Mutating a nanobody against a Rhizobium VapC toxin

The target was a type II toxin-antitoxin system VapC family toxin from an unclassified Rhizobium.

Target sequence: MYLIDTNVLSEFRKLLTGRADQSFSRWFEGVAIEQLHVSVMTLFEIEYGILRLQRYDARQASVLSDWFEQAKTQMQGRIIDIDRAIALRCAALHIPDPRSRRDSFIGATALIHGLTLLTRNVGDFKGMGVEIIDPWQAPA

Starting nanobody, numbered sequentially along the chain: QVQLVESGGGLVQAEGSLRLSCLVSGDISSINVLGWYRQAPGKQREFVARIFSSGSIKYADSVRGRFTISKDNSKKTLYLQMGSLQPEDTAVYYCRLLIALWYWGQGTQVTVSS

Modelled complex:
């Protein structure tokens, strides 16, 4: 069971046009969509990006928004809110050294739910005790 | 909700032919990519063929010239015409579709006897 970050979810859109990374595409050929979970932090990041894009490229923003609505529908029941347990675990991840709050919330979500984190940014999560896989670098 | 049902598998002799079908519940015109994959016992699932909404088609090198992917929007069906079958083509064959993310079918068994 996996938790995906913004870069992973965004790369799925490139599958629709054959422009996704080859290693990434092959890695997910063995994965059912039901194994995937996403944090509300990732939903925030994608929505925020769409809203910013809307100010200067409304056509592309509409394309991304349509894709995102369908992706949220397909992920229904596997979108993870930030609750008390995740918030308290996130606080602990800043000791002894502070981290990015975005990264610590994602890491805490993975820890609390027992999920393997799929991310390109392996270094950002080192030392959290989270199991991590980079689907761009994983063997075929 | 979208569901995929593969059919047309079975036992066939080497050099024979089969036609696989994948019936899609829902509007196939909204689907961006349709494809066939296969998994032989003890092996990883591998790509066979796909068709994009643009009309572009891609085949795995191992099947090029022998297999033909096609679709019929009115019948909501994806096809794989398999010719010149060999024992190494023995696998469970799966269809896959992409809307925003993907769905897999349950698979259909193809067995090629020597």
């Amino acid at each position: 069971m996996y938790l995906i970050d913004t870069n992973v979810l965004s790369e799925f859109r490139k599958l629709l046009t054959g422009r996704a990374d080859q290693s990434f595409s092959r890695w997910f050929e063995g994965v059912a969509i039901e194994q995937l979970h996403v944090s509300v932090m990732t939903l925030f990041e994608i929505e925020y990006g769409i809203l910013r894009l809307q100010r200067y490229d409304a056509r592309q923003a509409s394309v991304l928004s349509d894709w995102f609505e369908q992706a949220k529908t397909q992920m229904q029941g596997r979108i993870i809110d930030i609750d008390r347990a995740i918030a308290l675990r996130c606080a602990a991840l800043h000791i002894p050294d502070p981290r990015s709050r975005r990264d610590s919330f994602i890491g805490a979500t993975a820890l609390i739910h027992g999920l393997t984190l799929l991310t390109r940014n392996v270094g950002d999560f080192k030392g959290m005790g989270v199991e991590i896989i980079d689907p761009w670098q994983a063997p075929a | 909700q979208v569901q995929l049902v593969e059919s047309g598998g079975g036992l066939v002799q080497a050099e024979g032919s089969l036609r696989l079908s994948c019936l899609v519940s829902g509007d196939i015109s909204s689907i961006n990519v349709l494809g066939w994959y296969r998994q032989a016992p003890g092996k990883q699932r591998e790509f066979v063929a796909r068709i994009f909404s643009s009309g572009s088609i891609k085949y795995a090198d191992s099947v090029r010239g022998r297999f033909t992917i096609s679709k019929d929007n009115s019948k909501k069906t994806l096809y794989l015409q398999m010719g010149s079958l060999q024992p190494e083509d023995t696998a469970v064959y799966y269809c896959r579709l992409l809307i925003a993310l993907w769905y897999w079918g349950q698979g259909t068994q193809v067995t090629v006897s020597s």

All structures and binding outcomes here were computed, and none was checked by experiment.

The first mutant combined A100M and Y103N in the binder's CDR3. A100 had packed against target W67, Q70 and A71, with a backbone hydrogen bond to Q74, which binder Y103 also touched. The predicted effect was much weaker binding than in the parent sequence, the best design so far. No reliable pose emerged. Crowding at position 100 or loss of the ring at 103 could have been responsible.

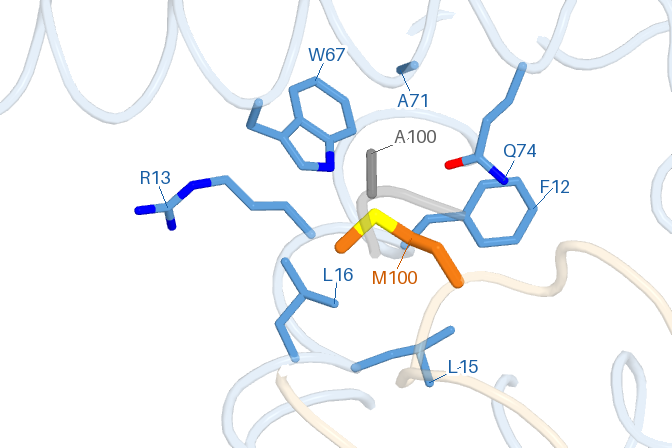
A100M, laid onto the parent's pose near target W67, A71 and Q74, with the old side chain gray, the new one orange and target residues blue. Here and below, any dashes link polar atoms that lie close in one sampled model; the text counts only contacts that most of the models share.

Next came W102E, also in CDR3. The tryptophan had rested against target F12, F28, V31, I33 and L36 and hydrogen-bonded to the V31 backbone. W102E was predicted to impair binding severely. The mutant could not be placed with confidence, presumably because a charged carboxylate is costly to bury among nonpolar side chains and cannot replace the indole as a hydrogen-bond donor.

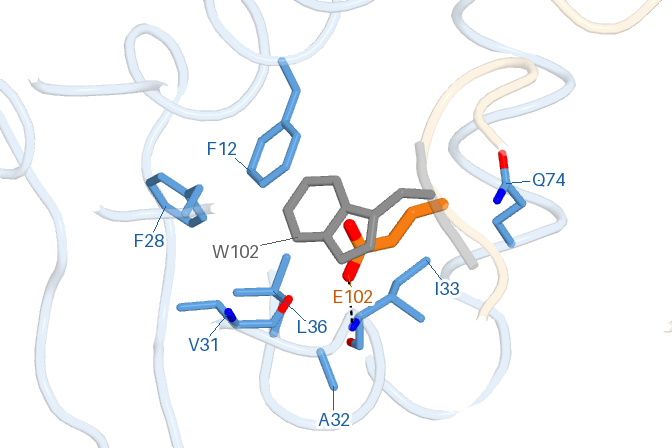
W102E among target F12, F28, V31, I33 and L36.

W102V put valine into the same hydrophobic patch. Our model estimated that it greatly diminished binding, and the pose was again uncertain. Taken with the glutamate result, this suggested that nonpolar character alone was insufficient, and that the site needed the broad ring, its hydrogen bond, or both.

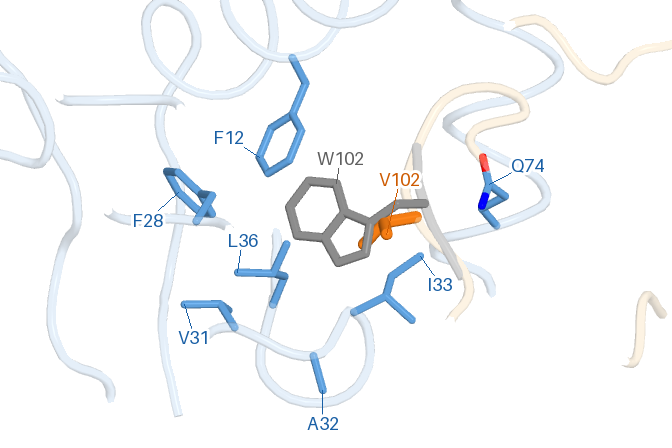
W102V among target F12, F28, V31, I33 and L36.

The following mutant paired W102V with L101M. Beside the tryptophan, binder L101 had contacted target F12, I33, A71, Q74 and M75, and its backbone hydrogen-bonded to Q74. The mutant's predicted affinity came out behind that of the parent sequence. No dependable pose was found, and the flexible methionine apparently could not make up for the missing ring.

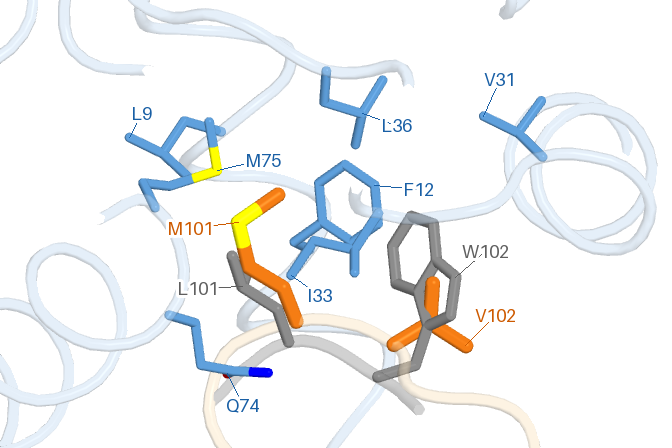
L101M and W102V near target F12, I33, L36 and M75.

N32I in CDR1 was then combined with F52N in CDR2. Both original residues had touched target L16, and F52 also lay against T17 and G18. Predicted affinity decreased relative to the parent sequence. Without a trustworthy pose, neither the added hydrophobic group at 32 nor the polar replacement at 52 could be singled out.

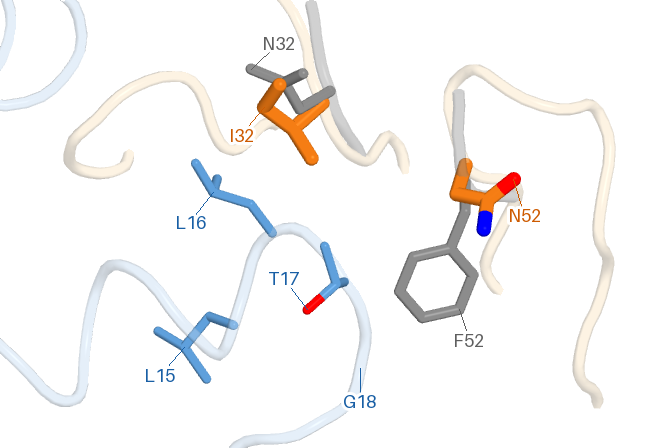
N32I and F52N, laid onto the parent's pose beside target L15, L16, T17 and G18.

A100L enlarged the binder alanine that sat against target W67, Q70 and A71. This change sharply decreased the modelled affinity and left the pose unresolved. Since the mutant carrying A100M had also fared badly, a reasonable inference was that the target helix left little room here. A larger side chain might push the loop away and strain its backbone hydrogen bond to Q74.

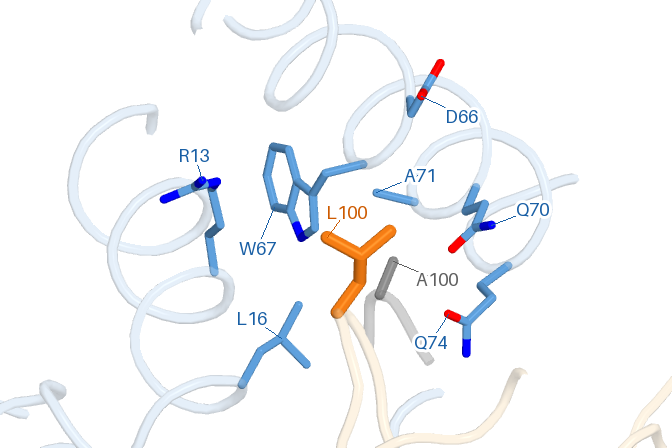
A100L, laid onto the parent's pose near target W67, Q70, A71 and Q74.

L101G removed the binder side chain that had reached target F12, I33, A71, Q74 and M75. The computed effect was far weaker binding. No convincing complex was obtained. Glycine would be expected to leave this largely nonpolar pocket empty and to make the loop more flexible.

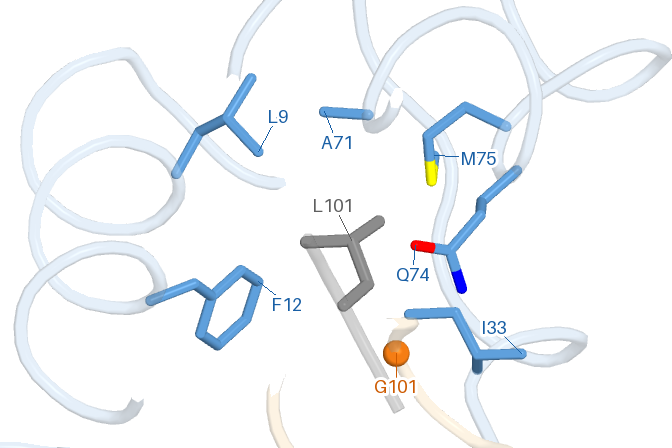
L101G, laid onto the parent's pose near target F12, I33, A71 and M75.

L101V offered that pocket a shorter hydrophobic side chain in place of leucine. It was predicted to impair binding heavily, and its pose was uncertain too. Valine branches close to the backbone and may not have reached as deeply as leucine.

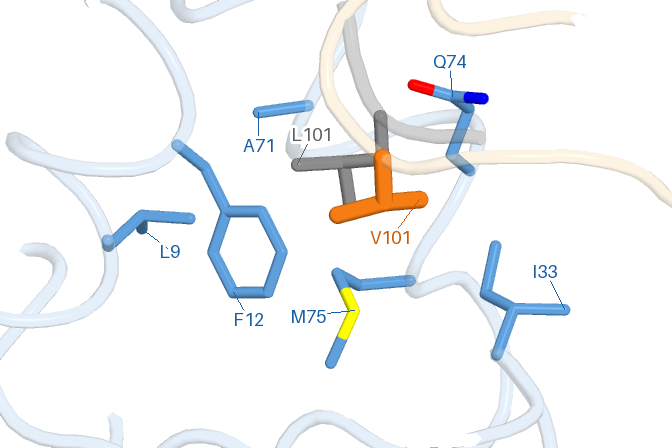
L101V near target F12, I33, A71 and M75.

L101M was then tried alone, exchanging the leucine in that pocket for an unbranched chain of similar volume. Our model estimated that it greatly diminished binding, with no reliable pose. Together, glycine, valine and methionine suggested that the pocket selected for leucine's shape as well as its size and hydrophobicity.

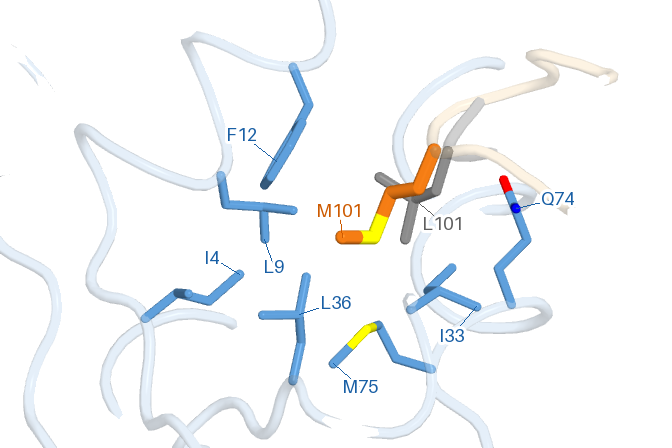
L101M near target F12, I33, Q74 and M75.

F52L replaced the CDR2 ring that had packed against target L16, T17 and G18. This mutant's predicted affinity came out ahead, and it became the parent sequence. L52 kept the contacts with T17 and G18 but no longer touched L16. Elsewhere, binder Q44 gained a hydrogen bond to the backbone of target A140, while binder R50 lost its salt bridge to target E29. A smaller nonpolar group may have settled more easily where the target's helix ended, although the contacts did not clearly explain the gain.

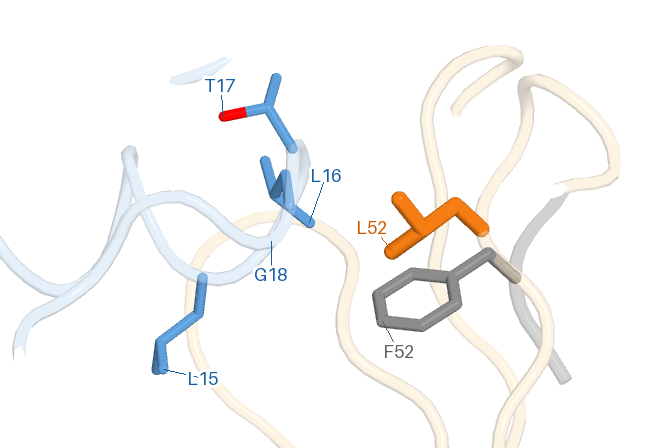
F52L beside target L15, L16, T17 and G18.

On this background, V33Y in CDR1 was combined with I99V in CDR3. V33 had touched target L16, and I99 had touched target Q70. Predicted affinity decreased steeply against the new parent sequence, and the mutant had no credible pose. Tyrosine may have been too bulky beside L16, but its effect was not separated from that of the shorter side chain at 99.

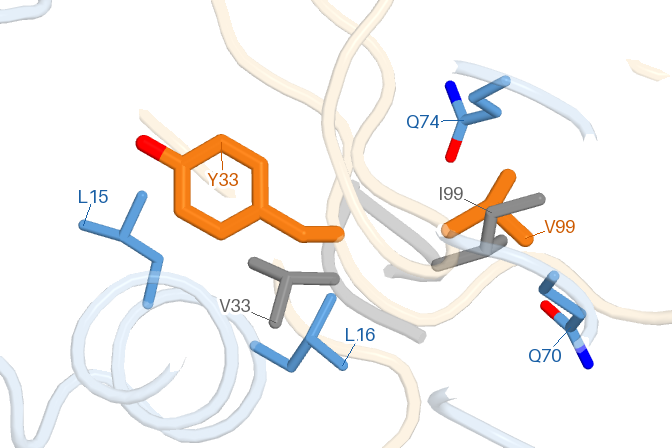
V33Y and I99V near target L15, L16, Q70 and Q74.

L98I changed a CDR3 leucine that had packed against target L15 and L16. The change greatly increased the modelled affinity and was carried forward with F52L. I98 touched only L15, and the hydrogen bond from binder Q44 to target A140 disappeared, so added contacts could not account for the result. Isoleucine branches next to the backbone and favors extended conformations, which may have steadied the base of CDR3.

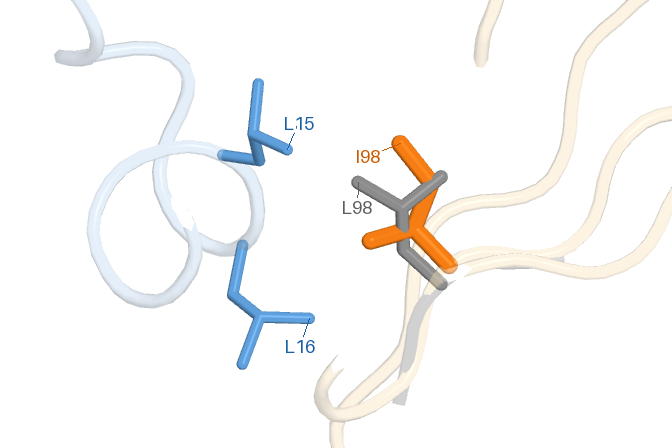
L98I beside target L15 and L16.

Y103L replaced the binder tyrosine that lay against target Q74. The predicted effect was much weaker binding than in the parent sequence, and no pose could be trusted. Asparagine here had also been part of an unfavorable mutant. The flat ring may have covered the glutamine or supported CDR3 in a way that smaller side chains could not.

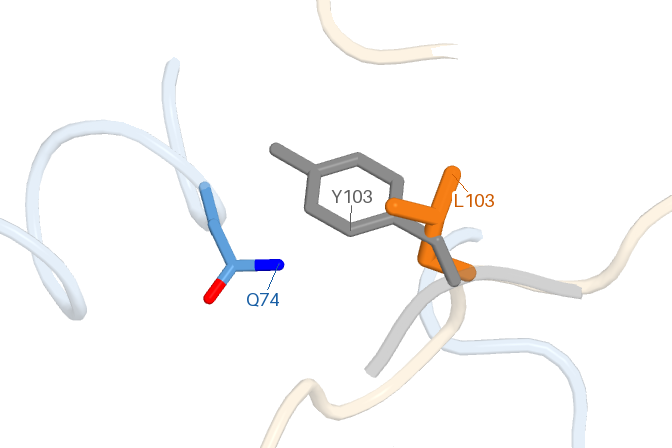
Y103L, laid onto the parent's pose beside target Q74.

I98D put a carboxylate where the binder's isoleucine had contacted target L15. It was computed to impair binding severely. D98 only grazed L15 and L16. Binder W104 gained a hydrogen bond to the backbone of target V31, but binder Y37 lost one to target E29, and binder L101 came away from target I33 and A71. A charge beside the target's leucines seemed to have disturbed the seating of the whole loop.

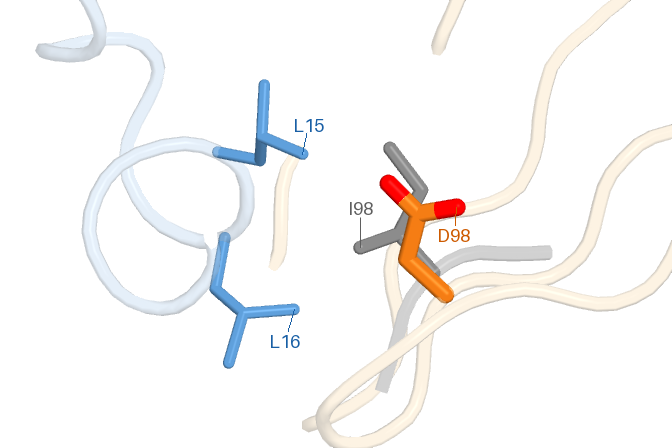
I98D beside target L15 and L16.

I31N in CDR1 was next combined with I99V. In the parent sequence, I31 packed against target L16, and I99 against target Q70 and Q74. Our model estimated that the pair boosted binding, and both mutations were kept. N31 made only glancing contact with L16, and V99 retained Q70 alone. These reduced contacts did not explain the gain, and neither mutation could take the credit. The result did show that V99 could be tolerated, making V33Y the likelier culprit in the earlier pairing.

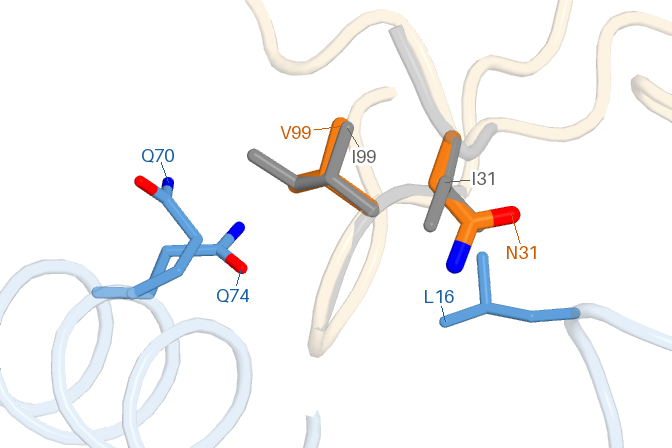
I31N and I99V near target L16, Q70 and Q74.

This last mutant was the best design overall. It carried I31N, F52L, L98I and I99V, had a confidently modelled interface, and was predicted to bind far better than the starting nanobody.

Final sequence: QVQLVESGGGLVQAEGSLRLSCLVSGDISSNNVLGWYRQAPGKQREFVARILSSGSIKYADSVRGRFTISKDNSKKTLYLQMGSLQPEDTAVYYCRLIVALWYWGQGTQVTVSS

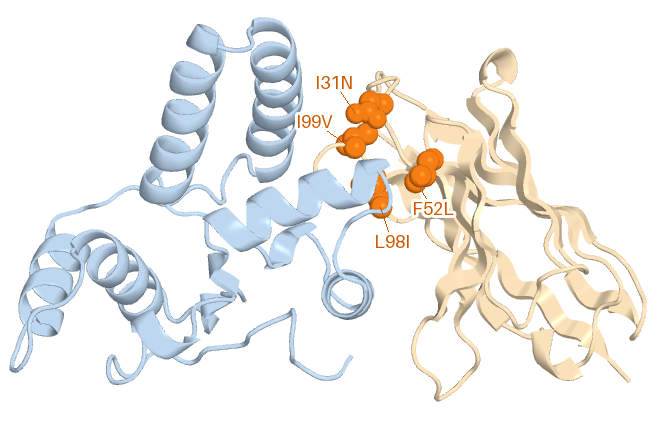
The final complex, with the target pale blue, the binder pale orange and the side chains that differ from the start shown as orange spheres.

For this target, the predictions favored keeping binder positions 100 to 103 intact, since they carried the core of the interface. That meant a small alanine at 100 against target W67, Q70 and A71, and leucine at 101 in the pocket formed by target F12, I33, A71 and M75, with both backbones hydrogen-bonding to target Q74. It also meant tryptophan at 102, covering target F12, L15, F28, I33 and L36 and bonding to the V31 backbone, and tyrosine at 103 against Q74.

Around that core, the predictions favored modest nonpolar side chains: isoleucine at 98 against target L15, leucine at 52 against target T17 and G18, and probably valine at 33 against target L16. Asparagine at 31 and valine at 99 were supported only as a pair. The binder's framework added Y37 and W104 against target E29, and a Q44 hydrogen bond to target A140 that came and went between designs. The changes to avoid, by these predictions, were extra bulk at 100 and probably 33, a different size or shape at 101, loss of the ring at 102 or 103, and negative charge at 98 or 102.